Scientist: A lone histidine sits among the helices of our site on the CarD-like/TRCF RNAP-interacting domain-containing protein from Pseudoflavonifractor. The binder is a nanobody, numbered sequentially rather than by an antibody scheme.

The target sequence is: MFAVGDLIVYSETGVCRVEQVGAPPFDPKAKREYYTLSPLNSRETIYVPVDTQVFMRPILSRAAAEELISRLPEIQRAHVEGRDYRALAQQYREILETHRCEDLVQLIKLVYAKNQHKSRSGKKPSKVDQDYQRRSESLLHGELAAALEIPVESVPDYIHQRLQLKLEAEKNAG

The starting binder, our first reference, is: QVQLVESGGGLVQAEGSLRLSCLVSGDTYGRFVMGWYRQAPGKQREFVARINYWGETDYADSVRGRFTISKDNSKKTLYLQMGSLQPEDTAVYYCRLLTFDDYWGQGTQVTVSS

Backbone model:
């Protein structure tokens, strides 16, 4: 049960704020309680019953976000099989449906590696790879931004700074 | 897949100069820091110089003032200009690139004779 003010990951939408728990405006006499959710990446409003089967979890803590960033170079790329568009899309969807940031990183690394290989051959990235790269980046950066309390556009700089600090720590530990 | 290819090493007399290059083959995901490390025989690998995404640099004290790190983004190449070389600079020099992945080159030998 989430409270007003909580930041959560809601299904494929990404990070939302819980604005209200109670009767929705379209049915003020409803006995069934609803969350009123505001996605941080849009102006839409989402109404969902509190007993929904749709995936919901709290966002990462700041500490968990920092830990994930420190491990980025050690996270292995995802593994998928086949070249058929439908088969690839299904496997990518299954990765997204874990709703874990580490799995998003794994997918991003996989898709980017595939794009590198195609670039050497003068080929363009596939539409399925482009779509899932964009979606995975949006979900990852949105949650990191929320957890770290920084603008989403600052996430790449923040990651870079944190990884550089890791290198500085290696120098001093040595 | 990203590959780092060093070149420009060789034999040089003391007080001489060399310019090392590191060609980045492929594109990396994310903003990255690049650097040079070196390993002399019987010693641990040590940091030499690094340059970050914004062009900010840092150097080991033993090379500060003698070595200059730079990059050419259009050529996807990292450089190390080494001046006033001494025998203690003799080592295998490695290029490193760190982002969402951590890449190392195979190294290039620099030998400084007296």
């Amino acid at each position: 049960m989430f409270a007003v003010g909580d930041l959560i990951v809601y299904s494929e939408t990404g990070v939302c704020r819980v604005e209200q728990v109670g009767a929705p405006p379209f049915d003020p006499k409803a006995k069934r309680e609803y969350y009123t959710l505001s996605p941080l990446n849009s102006r839409e409003t989402i109404y969902v019953p509190v007993d929904t089967q749709v995936f919901m979890r709290p966002i990462l803590s700041r500490a968990a976000a920092e830990e994930l960033i420190s491990r980025l170079p050690e996270i292995q790329r995802a593994h998928v099989e086949g070249r058929d568009y439908r088969a690839l899309a299904q496997q990518y969807r299954e990765i997204l449906e874990t709703h874990r940031c580490e799995d998003l990183v794994q997918l991003i690394k996989l898709v980017y590696a595939k794009n590198q290989h195609k670039s050497r051959s003068g080929k363009k990235p596939s539409k399925v790879d482009q779509d899932y790269q964009r979606r995975s980046e949006s979900l990852l950066h949105g949650e990191l931004a929320a957890a770290l309390e920084i603008p989403v556009e600052s996430v790449p700089d923040y990651i870079h700074q944190r990884l550089q600090l890791k290198l500085e720590a290696e120098k001093n530990a040595g | 897949q990203v590959q780092l290819v060093e070149s420009g090493g060789g034999l040089v007399q003391a007080e001489g100069s060399l310019r090392l290059s590191c060609l980045v083959s492929g594109d990396t995901y994310g903003r990255f820091v690049m650097g040079w490390y070196r390993q002399a025989p019987g010693k641990q690998r040590e940091f030499v110089a690094r340059i970050n995404y914004w062009g900010e640099t840092d150097y080991a004290d033993s090379v500060r003032g003698r070595f200059t790190i730079s990059k050419d983004n259009s050529k996807k190449t990292l450089y190390l200009q080494m001046g006033s070389l001494q025998p203690e600079d003799t080592a295998v020099y490695y290029c490193r690139l760190l982002t969402f992945d951590d890449y190392w080159g195979q190294g290039t030998q620099v030998t400084v004779s007296s």

Colleague: Every structure and binding outcome here is computed, not measured.

Scientist: Does p.Thr28Ile/p.Leu98Tyr favour or disfavour binding?

Colleague: It is predicted to disfavour binding strongly. In the reference, Thr28 in CDR1 makes a backbone hydrogen bond to target Tyr112, and Leu98 in CDR3 rests against target Pro73 and Leu167. The mutant has no reliable pose. Tyrosine may crowd that nonpolar patch, but the two swaps cannot be separated.

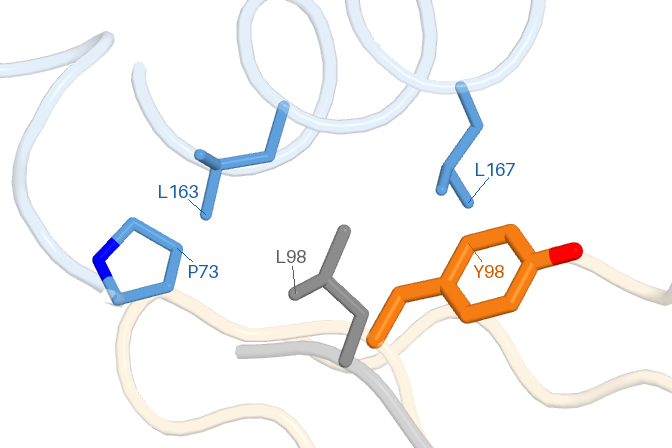
The p.Leu98Tyr swap is laid onto the reference pose by target Pro73, Leu163 and Leu167, with the old side chain gray, the new orange and the target blue. Each close-up shows one of several predicted models, with close polar atoms joined by dashes; the description keeps to bonds found in a majority of the models.

Scientist: Statement: p.Thr28Gln would impair recognition of the target. True?

Colleague: True, predicted recognition is badly impaired, and the binder cannot be placed with confidence. Thr28 bonds to target Tyr112 through backbone, which glutamine also has, so the contacts don't explain the loss.

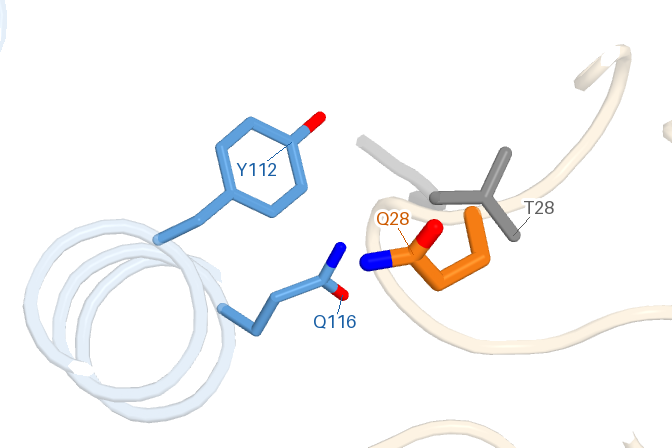
The p.Thr28Gln swap is overlaid on the reference pose near target Tyr112 and Gln116.

Scientist: Quick check on p.Asp101Trp: gain, loss, or wash?

Colleague: A large predicted loss. Asp101 in CDR3 lies against target Lys109 and forms a salt bridge with it, while the mutant finds no convincing pose. The charge is gone, and the big indole may fit too poorly to compensate.

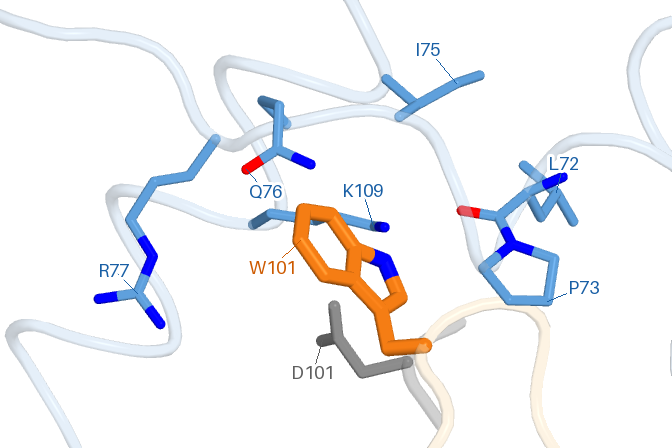
The p.Asp101Trp swap is overlaid on the reference pose near target Pro73, Arg77 and Lys109.

Scientist: Is p.Thr28Ile/p.Phe100Trp neutral as far as binding goes?

Colleague: No, it's predicted to be beneficial, and this mutant becomes the reference. Phe100 in CDR3 sits among target Leu72, Val105, Lys109 and Ile159. Tryptophan keeps those contacts and the backbone hydrogen bond to Lys109, and also reaches target Ile108 and Leu140. Ile28 makes no steady contact, and CDR1 shifts: binder Asp27 trades target Tyr112 for Ser119, while binder Tyr29 trades target Ile108 and Glu137 for Asn115. A better-filled hydrophobic pocket is a plausible reason, though neither swap is tested alone.

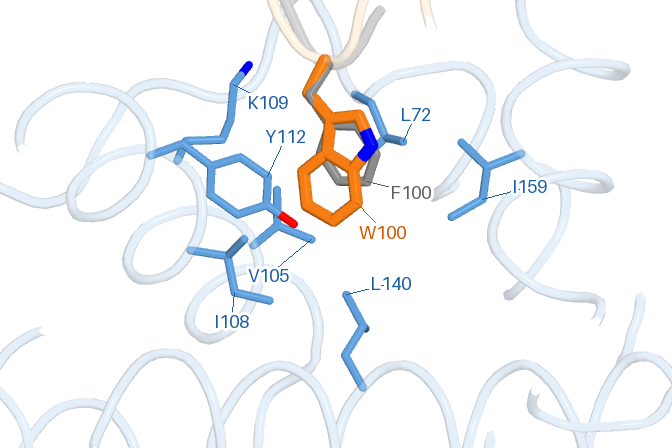
The p.Phe100Trp swap is shown among target Leu72, Val105, Ile108, Lys109, Leu140 and Ile159.

Scientist: What does p.Phe32Leu/p.Arg50Asn do to affinity?

Colleague: It lowers predicted affinity sharply, leaving no trustworthy pose. Phe32 in CDR1 only grazes target His160, and Arg50 in CDR2 lies against target Leu167. Asparagine may be too short to reach it, or the phenylalanine may be needed to support its own loop.

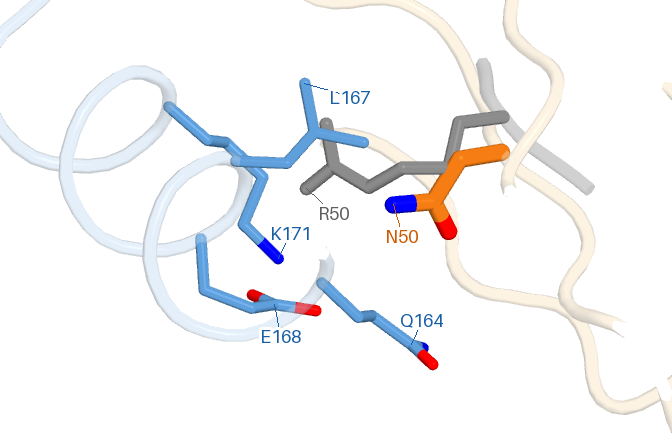
The p.Arg50Asn swap is shown with target Gln164, Leu167, Glu168 and Lys171.

Scientist: Comment on whether p.Arg31Leu/p.Thr99Ile favours or disfavours binding.

Colleague: It heavily disfavours modelled binding. Arg31 in CDR1 contacts target Pro156, Asp157 and His160, with a salt bridge to the aspartate, whereas Thr99 in CDR3 just brushes target Leu163. Leucine cannot form that bridge, but with two swaps and no dependable pose, the cause stays open.

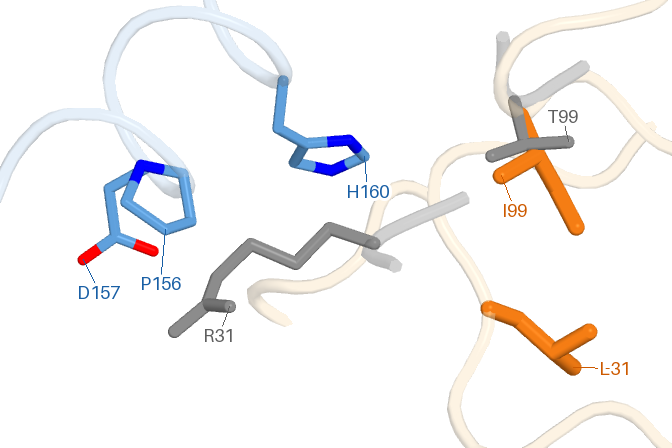
The p.Arg31Leu/p.Thr99Ile mutant is overlaid on the reference pose by target Pro156, Asp157 and His160.

Scientist: True or not: p.Asn52Asp would impair recognition?

Colleague: True, computed recognition falls a long way. Asn52 in CDR2 hydrogen-bonds to target Gln164. Aspartate still touches that residue but loses the bond, perhaps because its side chain cannot donate one. Elsewhere, binder Asp101 and Tyr103 lose their links to target Arg77, and target Glu168 gains a salt bridge with binder Arg50 but sits near the like charge of binder Asp58.

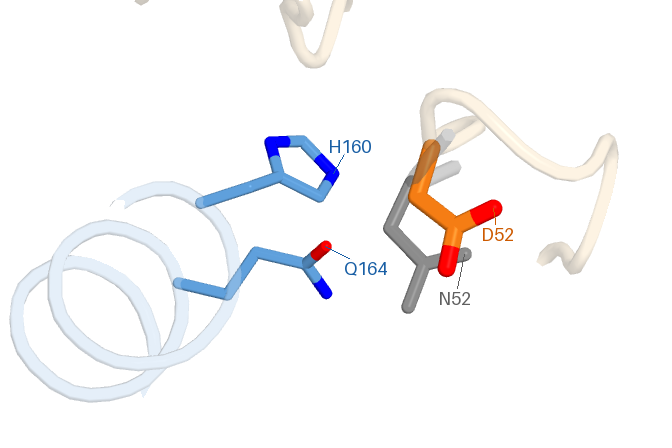
The p.Asn52Asp swap is shown beside target His160 and Gln164.

Scientist: Gain, loss, or wash for p.Tyr29Phe/p.Asp58Lys?

Colleague: A heavy loss is predicted, with no settled pose. Binder Tyr29 leans on target Tyr112 and Asn115, and Asp58 in CDR2 pairs with target Lys171. Lysine would turn that attraction into repulsion, although the missing tyrosine hydroxyl could also contribute.

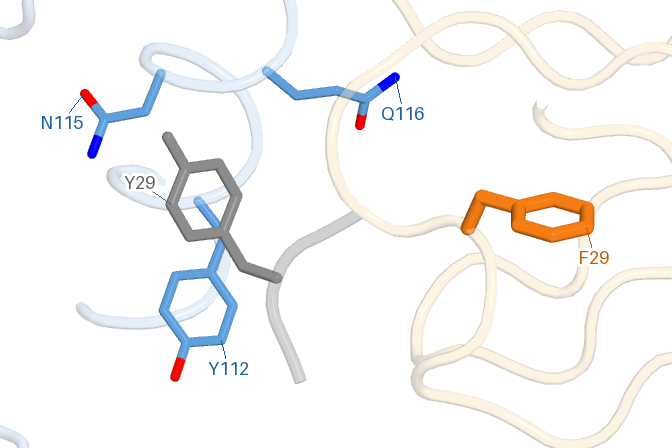
The p.Tyr29Phe swap is overlaid on the reference pose near target Tyr112, Asn115 and Gln116.

Scientist: Is p.Tyr53Gln a neutral change?

Colleague: No, it's predicted to be very detrimental. Tyr53 in CDR2 lies against target His160 and makes a backbone hydrogen bond to it. Glutamine loses both and only skims target Asp157, suggesting that the ring helps seat this loop. The links to target Arg77 also go, while binder Val33 picks up target Gln164 and binder Arg50 pairs with target Glu168.

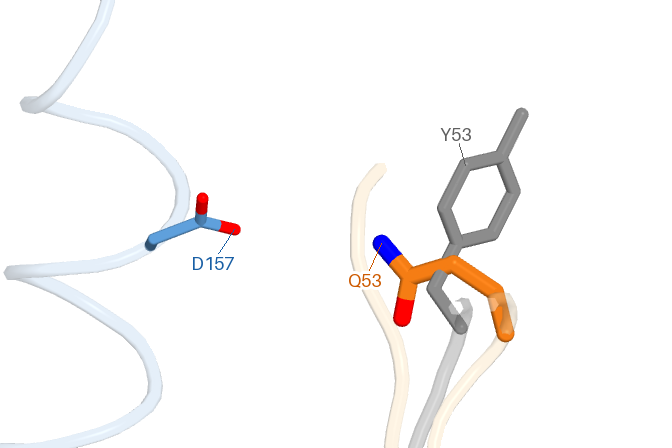
The p.Tyr53Gln swap is shown near target Asp157, with the old binder laid onto the new pose.

Scientist: What does p.Arg31Leu alone do to affinity?

Colleague: It greatly lowers computed affinity, and no clear pose emerges. This reference seems to depend on something Arg31 supplies, possibly its salt bridge to target Asp157.

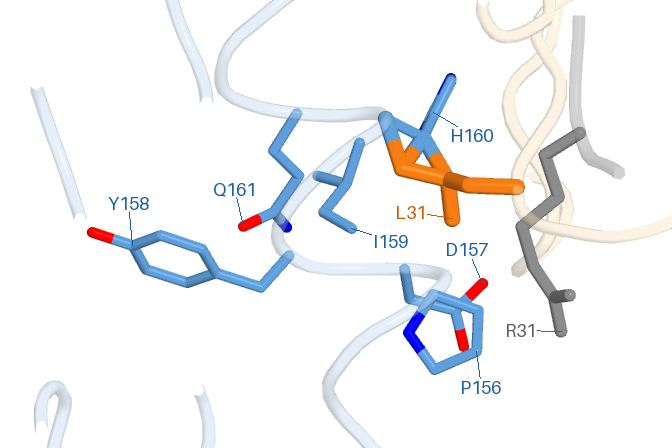
The p.Arg31Leu swap is shown with the target stretch from Pro156 to Gln161.

Scientist: Does p.Leu98Glu favour or disfavour binding?

Colleague: It is expected to disfavour binding severely. The mutant's placement is uncertain, but a carboxylate where leucine meets target Pro73 and Leu167 would probably shed water without finding a polar partner.

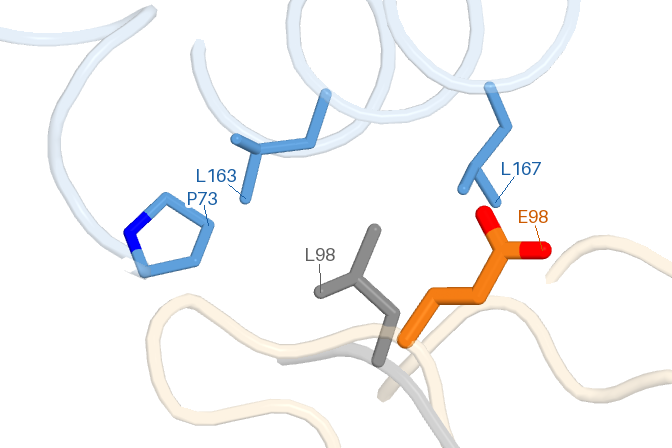
The p.Leu98Glu swap is overlaid on the reference pose by target Pro73, Leu163 and Leu167.

Scientist: Statement: p.Val33Ile would impair recognition. True?

Colleague: Not true; predicted recognition improves, and this becomes the reference. Val33 in CDR1 touches target Leu167, while isoleucine also reaches His160, Leu163 and Gln164 on the same helix. Binder Asn52 gains contact with that histidine too. One extra carbon appears to fill a gap.

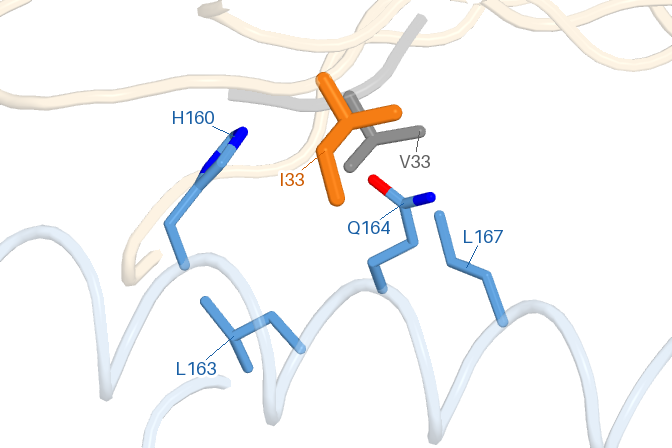
The p.Val33Ile swap is shown against target His160, Leu163, Gln164 and Leu167.

Scientist: Quick check on p.Arg31Leu/p.Asp101Phe: gain, loss, or wash?

Colleague: A predicted gain, and both swaps enter the reference. Leu31 still covers target Pro156, Asp157 and His160, without the salt bridge. Phe101 gives up the aspartate's bridges to target Arg77 and Lys109 and lies against Lys109 and Tyr112. Binder Asp27 and Tyr29 leave target Ser119 and Asn115, the first bonding to target Tyr112 through backbone and the second regaining target Ile108 and Glu137. Since p.Arg31Leu alone fares badly in the earlier reference, its effect seems to depend on context, perhaps Phe101, Ile33 or both.

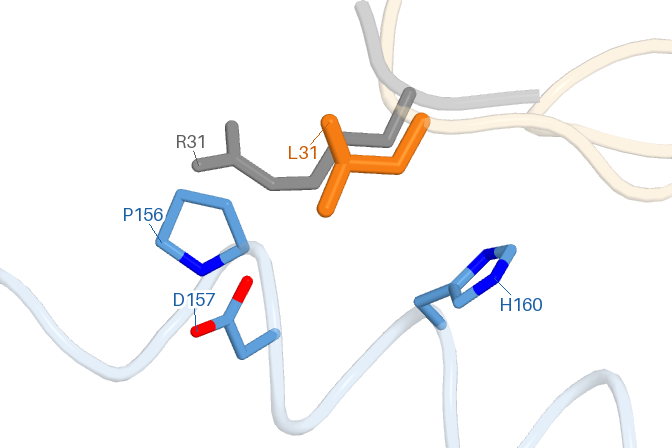
The p.Arg31Leu swap is shown beside target Pro156, Asp157 and His160.

Scientist: Is p.Ile33Met/p.Asp102Lys neutral for binding?

Colleague: No, it's modelled as highly detrimental, with no credible pose. Ile33 fits against the target helix from His160 to Leu167, while Asp102 in CDR3 scarcely meets target Pro73. Flexible methionine may fit less snugly, or the charge reversal may unsettle CDR3.

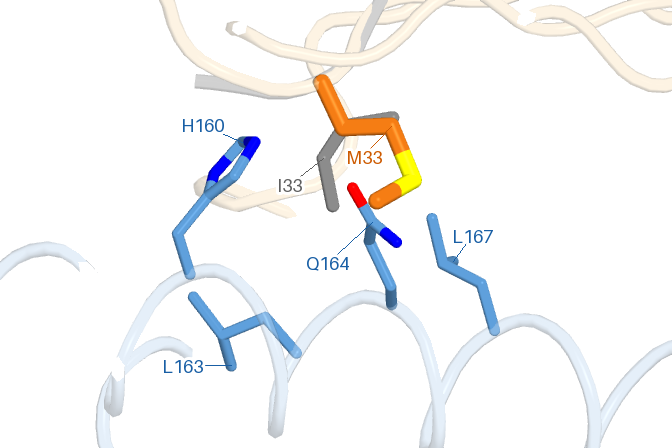
The p.Ile33Met swap is overlaid on the reference pose by target His160, Leu163, Gln164 and Leu167.

Scientist: What does p.Asp27Asn/p.Phe101Tyr do to affinity?

Colleague: It lowers predicted affinity. Asn27 keeps the backbone hydrogen bonds to target Tyr112 and Gln116. Tyr101 keeps the ring's contacts and adds a hydrogen bond to the backbone of target Lys109, so the contacts don't account for the decline.

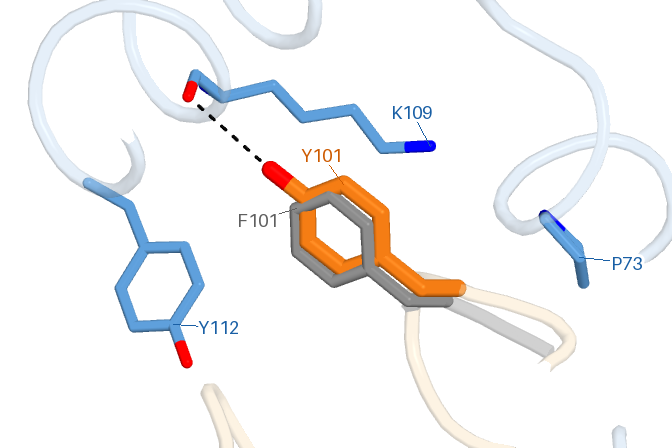
The p.Phe101Tyr swap is shown with target Pro73, Lys109 and Tyr112.

Scientist: Which design comes out best overall?

Colleague: The one carrying p.Thr28Ile/p.Arg31Leu/p.Val33Ile/p.Phe100Trp/p.Asp101Phe. It is predicted to bind far better than the start, with a confidently modelled interface.

Its sequence is: QVQLVESGGGLVQAEGSLRLSCLVSGDIYGLFIMGWYRQAPGKQREFVARINYWGETDYADSVRGRFTISKDNSKKTLYLQMGSLQPEDTAVYYCRLLTWFDYWGQGTQVTVSS

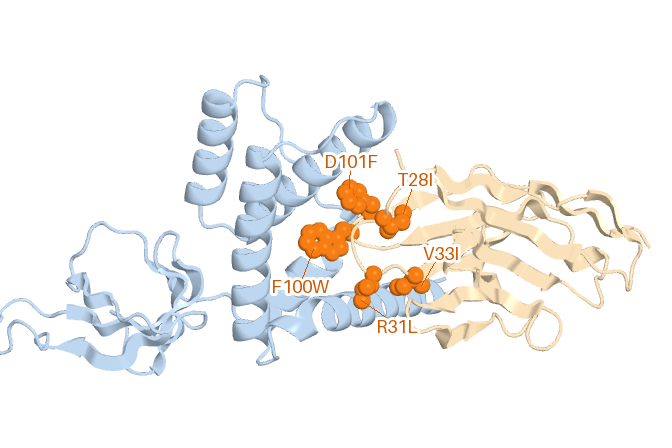
The whole final complex is shown with the target pale blue, the binder pale orange and side chains that differ from the start as orange spheres.

Scientist: So what does this target want from a binder?

Colleague: The predictions favour well-fitted hydrophobic side chains. In CDR3, that means Trp100 in the pocket around target Val105 and Leu140, Phe101 against target Lys109 and Tyr112, and Leu98 on target Pro73 and Leu167, though both aromatics arrive with partner swaps. Along the target's His160 helix, they favour a branched Ile33, an aromatic Tyr53 and an amide at Asn52 in the binder. Around these, binder Arg50, Asp58 and Arg96 pair with target Glu168, Lys171 and Glu170 respectively.

On the binder, the predictions argue against acids at 52 or 98, glutamine at 28 or 53, and tryptophan at 101. Leucine at 31 is favoured only in the company of Ile33 and Phe101, so giving up a salt bridge here seems to need better packing elsewhere.